A phenylalanine sits on one strand of the target, two positions from an arginine, so that an aromatic ring and a positive charge lie side by side. The target is an AA1-like domain-containing protein from Pleosporales, possibly just one domain of it, and the binder was a 71-residue minibinder. Every structure and outcome described here was computed, not measured.

Target sequence: MQFSTILASTVLAFATGITAAPTPGQVTLRIFNDQSGINSEATIAADGKPNYITTIFANTAIGNAGFVGTSAQLVQFSDTTKCTLVNQNGWNWTIELDGRSKNFADLDGDVTKPIPTWIGGFTFQCSQA

Starting binder: GAYRYAGMSAEDNETLLLWVRKYFTYAKRGVVSARVTRERLRHLEEIAREAGNEEALELAREALRYVDENQ

Here is the predicted structure of the unmutated complex.
Amino acid sequence: MQFSTILASTVLAFATGITAAPTPGQVTLRIFNDQSGINSEATIAADGKPNYITTIFANTAIGNAGFVGTSAQLVQFSDTTKCTLVNQNGWNWTIELDGRSKNFADLDGDVTKPIPTWIGGFTFQCSQA
Amino acid sequence: GAYRYAGMSAEDNETLLLWVRKYFTYAKRGVVSARVTRERLRHLEEIAREAGNEEALELAREALRYVDENQ
């Protein structure tokens, strides 16, 4: 009679997509140094948690070259992705990136020549709906 | 694999044009190697083509021709 629990188990199997639940959305950031051509990527969960650039780019081409870049670009993201690069070591500087029009950011502020900028003091954090 | 650029508003169009103009300026000033400049412009060309942004596409192609002719 109450062994409709089989149906509940079936529903829970779909509702317990917790066991097959998708991972939190992911965002991939590419840091590029236009002066040298050195670039690499790091992927984080879009869960709002801060990620130090020195951690997520460790042992990548950008990290091995001293964490300098001229631009930052989202290369894996969704329409609802919202991210920031936040300076944690120095001047109050927040760079916004999103999955709409702001998926590329200039780090050096000079459109006439590349000026590699140290970003080792930054965190990168993203959320999405 | 999803969408690299979601929607193409006037703001999105200006963003693509700004990027292409930046690398075109780098090429004209000779402050970035031809290899790097070409790589970045080819990437921007593909983005513009996929988005249907004809103005940015034409400018990227002009910049690429400049790089090829001046190397």
């Amino acid at each position: 009679m109450q062994f409709s629990t089989i149906l509940a188990s079936t529903v829970l199997a779909f509702a317990t997509g917790i066991t097959a639940a998708p991972t939190p959305g992911q965002v991939t950031l590419r840091i590029f140094n236009d002066q040298s051509g050195i670039n690499s990527e790091a992927t984080i969960a879009a869960d709002g948690k801060p990620n130090y650039i020195t951690t997520i780019f460790a042992n990548t081409a950008i990290g091995n070259a001293g964490f300098v870049g001229t631009s930052a670009q989202l290369v894996q993201f969704s329409d609802t992705t919202k991210c920031t690069l936040v300076n944690q070591n120095g001047w109050n500087w927040t760079i916004e990136l999103d999955g709409r029009s702001k998926n590329f950011a200039d780090l050096d502020g000079d459109v006439t020549k590349p000026i590699p900028t140290w970003i080792g003091g930054f965190t990168f954090q993203c959320s999405q709906a | 694999g999803a969408y690299r650029y979601a929607g193409m508003s006037a703001e999105d169009n200006e963003t693509l044009l700004l990027w292409v103009r930046k690398y075109f300026t780098y090429a004209k000033r000779g402050v970035v190697s031809a290899r790097v400049t070409r790589e970045r412009l080819r990437h921007l060309e593909e983005i513009a083509r996929e988005a249907g942004n004809e103005e940015a596409l034409e400018l990227a192609r002009e910049a690429l021709r400049y790089v090829d002719e001046n190397q």

Each round made one edit to the parent sequence, the best design up to that point. The starting binder could not be placed on the target with confidence.

## Round 1: R40Y

R40Y put an aromatic ring in place of the binder's Arg40, in helix 2, which had no reliable contacts yet. The variant ranked worse. Its placement was also uncertain, so no contact explained the drop.

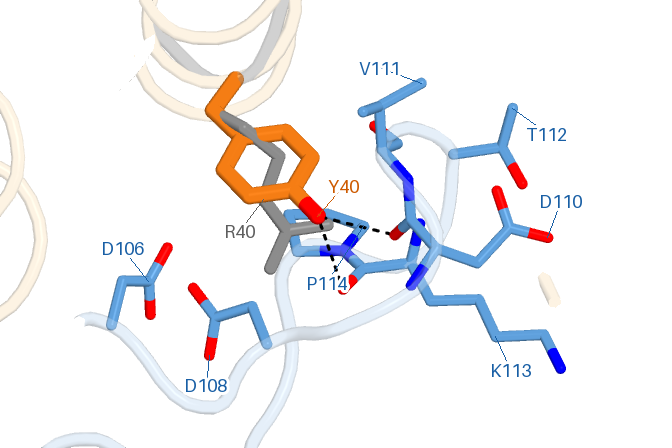
R40Y near target Asp106, Asp108 and Asp110 to Pro114, with the old binder laid onto the new pose (old side chain gray, new orange, target blue). Here and below, any dashes link polar atoms that lie close in one sampled model; the description keeps to bonds found in a majority of the models.

## Round 2: H43D

His43, one turn further along helix 2 and likewise without assignable contacts, became aspartate. H43D came out ahead in the prediction and became the parent sequence. The binder now had a defined position, with Asp43 forming a salt bridge to the target's Arg30. That charge pair probably helped fix helix 2 in place.

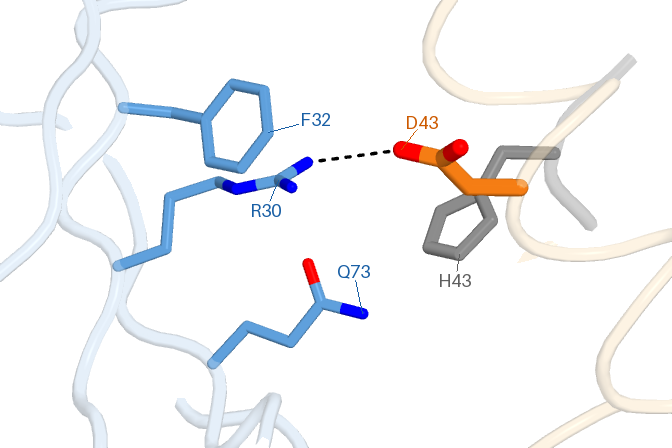
H43D with target Arg30, Phe32 and Gln73.

## Round 3: Y26T

The binder's Tyr26, in helix 1, lay against the target's Asp34, Thr112, Lys113 and Pro114. With Y26T, computed binding went down sharply. The binder lost its defined position, perhaps because a short, branched threonine could not span those two target loops.

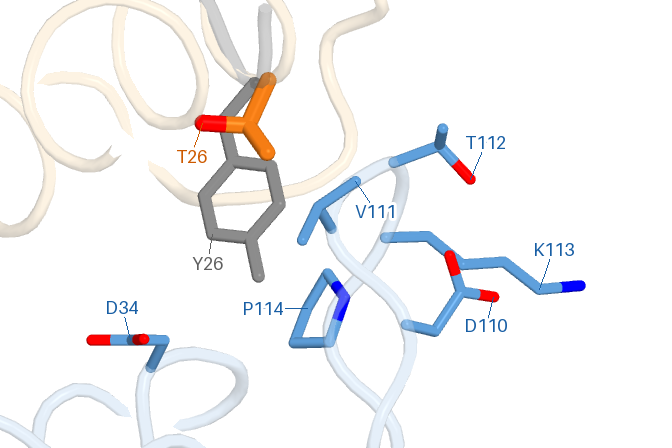
Y26T laid onto the earlier pose, near target Asp34 and Asp110 to Pro114.

## Round 4: E39Q

E39Q removed the charge from Glu39 in helix 2, which only grazed the target's Phe32 and Asn39. The ranking was essentially unchanged, and the edit was not kept. Gln39 rested on Phe32, but neither that contact nor the lost charge seemed to matter much.

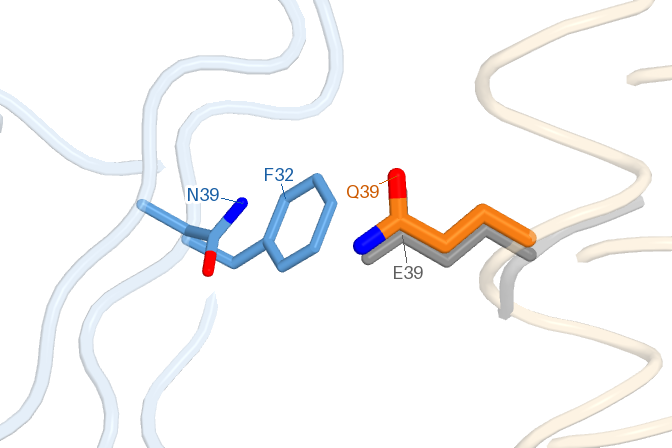
E39Q with target Phe32 and Asn39.

## Round 5: R40D

In the current parent sequence, Arg40 lay on the target's Phe32, formed a salt bridge with Asp34 and hydrogen-bonded to Ser71. R40D reversed its charge, and the variant came out far behind in the prediction. No reliable binding mode remained. An aspartate would be expected to repel Asp34 and fall short of the other partners.

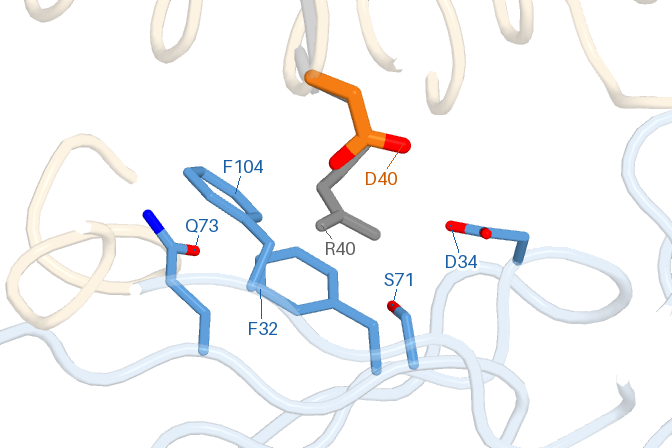
R40D laid onto the earlier pose, near target Phe32, Asp34, Ser71, Gln73 and Phe104.

## Round 6: R40K

R40K kept the positive charge at the position touching the target's Phe32, Asp34 and Ser71. It was expected to hurt badly, and the model could no longer place the binder. Charge alone apparently was not enough: arginine's flat guanidinium group can lie on a ring while donating several hydrogen bonds, which lysine's amine cannot match.

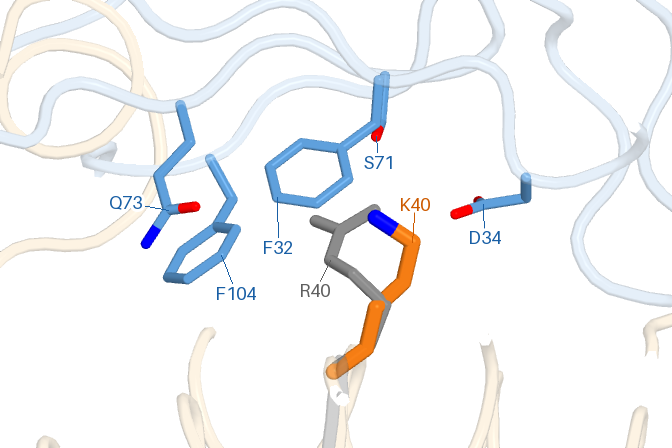
R40K laid onto the earlier pose, near target Phe32, Asp34, Ser71, Gln73 and Phe104.

## Round 7: R4M

Arg4, in the binder's N-terminal loop, made a main-chain hydrogen bond with the target's Phe77. R4M ranked worse, and the placement became uncertain. Methionine has the same backbone groups, so that bond did not explain the result.

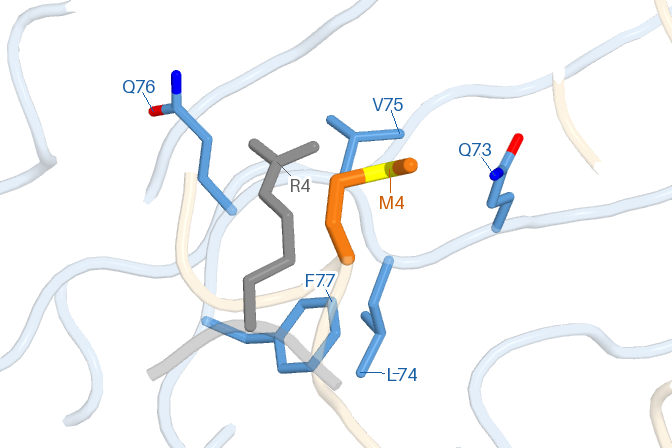
R4M laid onto the earlier pose, near target Gln73 to Phe77.

## Round 8: Y26F

Y26F removed only the hydroxyl from the tyrosine lying against the target's Asp34 and Thr112 to Pro114. The variant was expected to be a much weaker binder and had no dependable placement. The ring alone seemed insufficient, perhaps because these polar surroundings suit a hydroxyl, although no hydrogen bond to it had been identified.

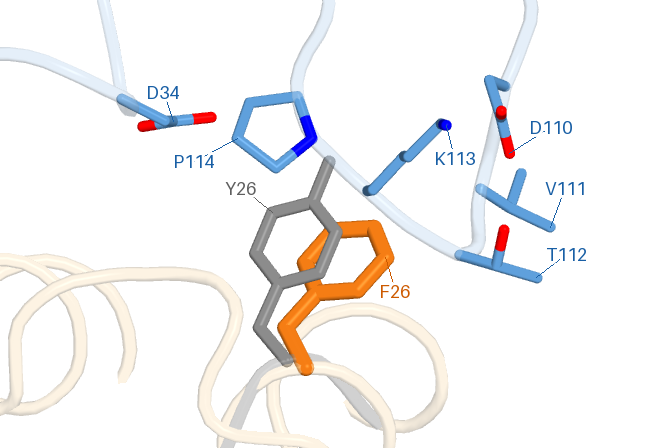
Y26F laid onto the earlier pose, near target Asp34 and Asp110 to Pro114.

## Round 9: D12F

Asp12, in helix 1, touched the target's Arg100 and Ser101 and hydrogen-bonded to the Ser101 backbone. D12F raised computed binding substantially and was carried forward.

Phe12 lay across the target's Ser101, Asn103 and Phe104, probably burying surface that a small, charged residue could not. The binder's Met8 now touched Arg100, and its Ser9 hydrogen-bonded to that residue's backbone. These gains apparently outweighed the loss of binder Tyr3's contacts with target Phe77 and Ser78, and of binder Thr15's bond to Ser101.

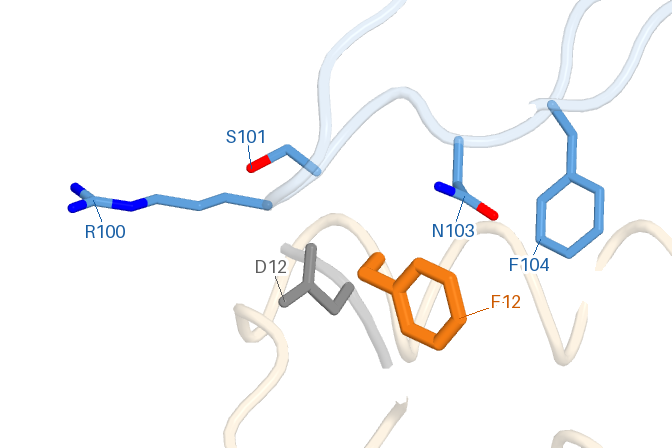
D12F with target Arg100, Ser101, Asn103 and Phe104.

## Round 10: R40K

R40K was tried on the parent sequence containing Phe12, where Arg40 still engaged the target's Phe32, Asp34 and Ser71. It ranked far worse, again without a defined position. The improved helix 1 contacts evidently could not make up for the arginine.

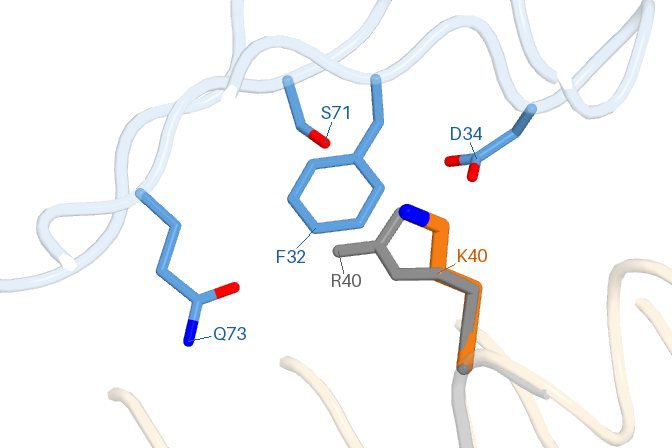
R40K laid onto the earlier pose, near target Phe32, Asp34, Ser71 and Gln73.

## Round 11: Y26A

Y26A cut Tyr26, then resting on the target's Thr112, Lys113 and Pro114, down to a methyl group. It came out behind in the prediction, though the binder stayed docked.

Ala26 only brushed the target's Val111. The binder's Arg29 let go of Thr112 and its Val31 shifted from Lys113 to Thr112, while its Trp19 and Glu39 picked up contacts elsewhere. Tyrosine probably supported the fit along this loop. The milder drop need not mean that alanine beats threonine or phenylalanine, since those were tried before D12F.

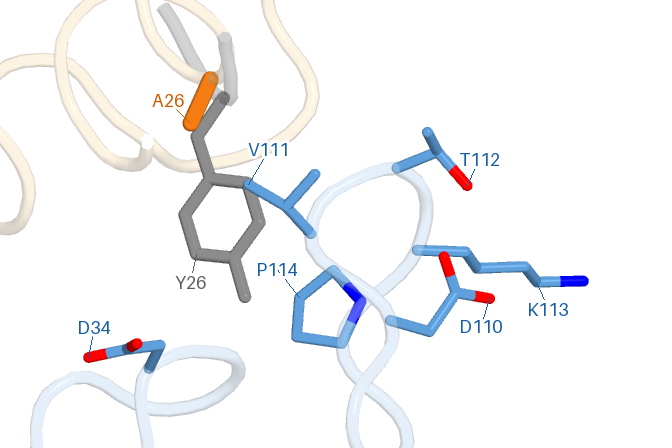
Y26A with target Asp34 and Asp110 to Pro114.

## Round 12: E58A

Glu58, in helix 3, had no consistent contact with the target. E58A left computed binding about level and was not kept. Ala58 also stayed clear. The binder's Trp19 gained a contact with target Asp106, while its Lys22 lost a salt bridge there and its Arg29 lost a hydrogen bond to target Thr112, so those two polar links may be dispensable.

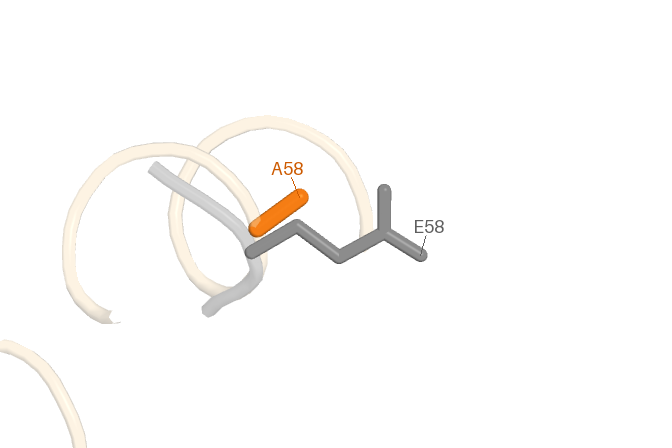
E58A, with no target residue close enough to be drawn.

## Round 13: V32N

The binder's Val32, in the loop between helices 1 and 2, sat against the target's Pro114. V32N was expected to hurt severely. No trustworthy docking remained, plausibly because a polar amide is a poor partner for proline's nonpolar ring.

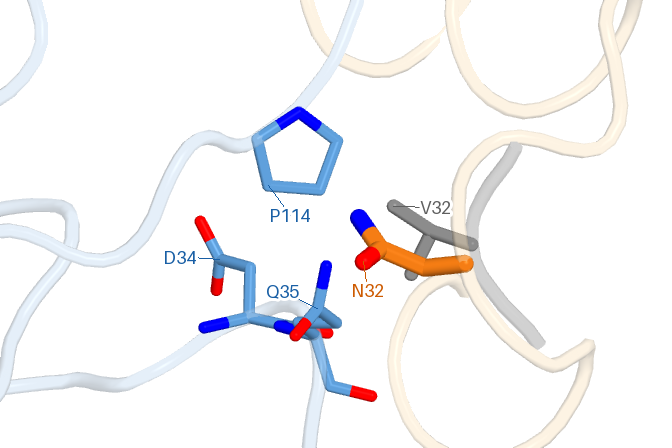
V32N laid onto the earlier pose, near target Asp34, Gln35 and Pro114.

## Round 14: Y5D

Y5D replaced Tyr5, which leaned on the target's Phe77 from the N-terminal loop. The variant ranked far worse. Asp5 made no lasting contact, and the binder's Ala2 and Tyr3 took over at Phe77 from Tyr5 and Arg4. Further off, binder Phe12 lost target Phe104 and binder Lys22 lost target Val111, suggesting that the tyrosine helped seat helix 1.

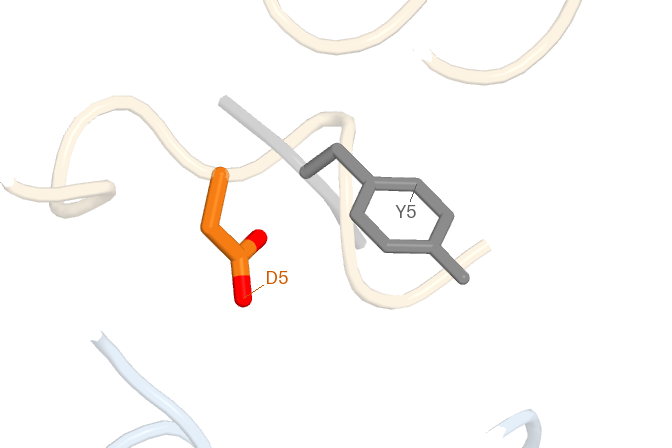
Y5D with the old binder laid onto the new pose and no target residue close enough to be drawn.

## Round 15: V36F

Val36, in helix 2, fitted against the target's Asp34 and Gly37. With V36F, the design was expected to be a far weaker binder. It could not be docked confidently, most likely because so close an approach left no room for a ring.

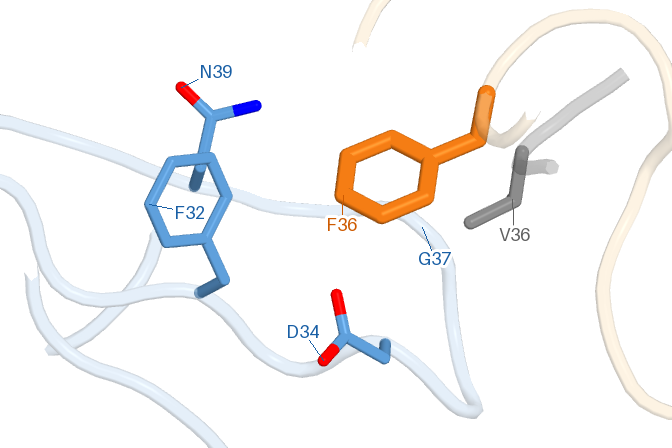
V36F with target Phe32, Asp34, Gly37 and Asn39.

## Round 16: Y5L

Y5L exchanged the tyrosine on the target's Phe77 for a nonpolar but nonaromatic side chain. Computed binding dropped steeply. Leu5 held no contact, binder Ser9 lost its main-chain bond with target Arg100, and Phe12 again left Phe104. Taken with Y5D, this suggested that the position needed tyrosine's reach or ring, beyond mere hydrophobicity.

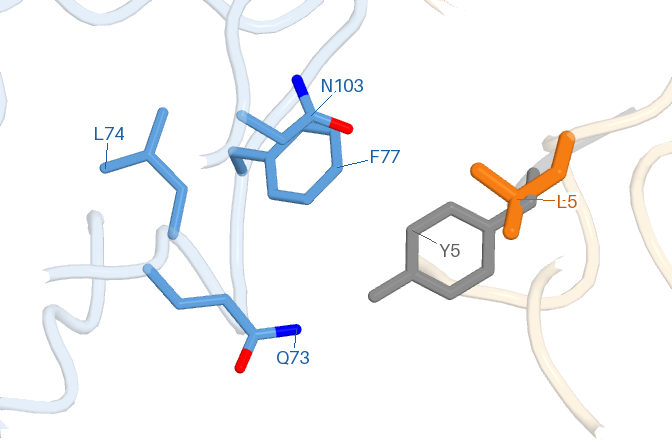
Y5L with target Gln73, Leu74, Phe77 and Asn103.

## Round 17: R40N

R40N put a neutral amide where Arg40 met the target's Phe32, Asp34 and Ser71. It came out far behind in the prediction, with no settled position. Asparagine can hydrogen-bond, but presumably lacked the length and charge to serve all three partners.

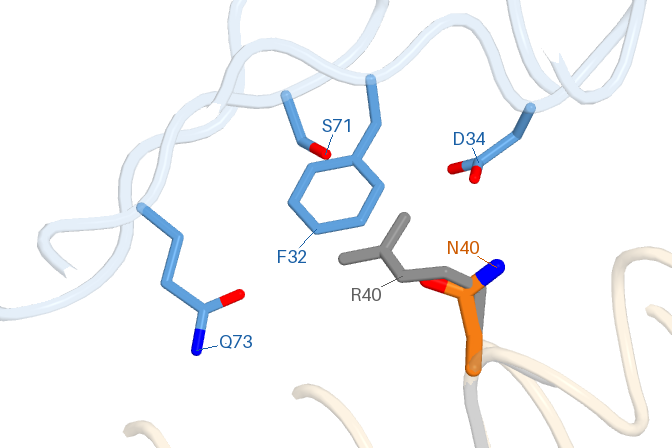
R40N laid onto the earlier pose, near target Phe32, Asp34, Ser71 and Gln73.

## Round 18: T15N

Thr15, one turn from Phe12 in helix 1, made only glancing contact with the target's Phe104. T15N ranked better and was kept. Asn15 itself just grazed the target's Ser101, but the binder's Trp19 gained a contact with target Asp106, and its Val36 and Glu39 with target Phe32. The benefit may have come indirectly, from a small resettling of both helices.

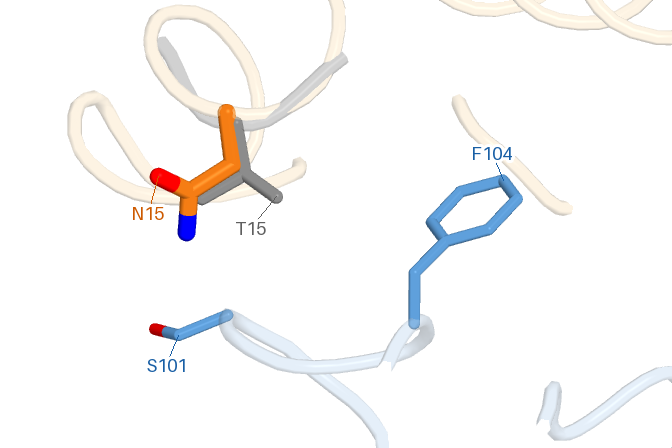
T15N with target Ser101 and Phe104.

## The resulting design

The best design carried H43D, D12F and T15N. It ranked far better than the start and had a confidently predicted interface.

Final binder: GAYRYAGMSAEFNENLLLWVRKYFTYAKRGVVSARVTRERLRDLEEIAREAGNEEALELAREALRYVDENQ

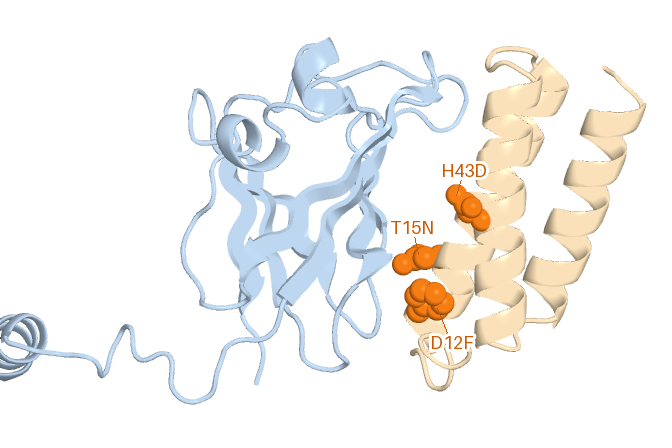
The final complex, target pale blue and binder pale orange, with side chains that differ from the start as orange spheres.

On helix 2, the predictions favored an acid at binder position 43 for the target's Arg30, a compact valine at 36, and arginine at 40 to join the target's Phe32, Asp34 and Ser71. On helix 1, they favored phenylalanine at 12 against the target's Ser101, Asn103 and Phe104, with asparagine over threonine at 15. The binder's Trp19, Leu44 and Ile47 also covered Phe104, but were never varied.

At the edges, the models preferred the binder's Tyr5 and Arg4 beside target Phe77, and its Tyr26 and Val32 against the loop holding target Pro114. They argued against replacing Arg40, even with lysine, trimming either tyrosine, adding bulk at 36 or making 32 polar. Removing the charge at binder position 39 or 58 made little predicted difference.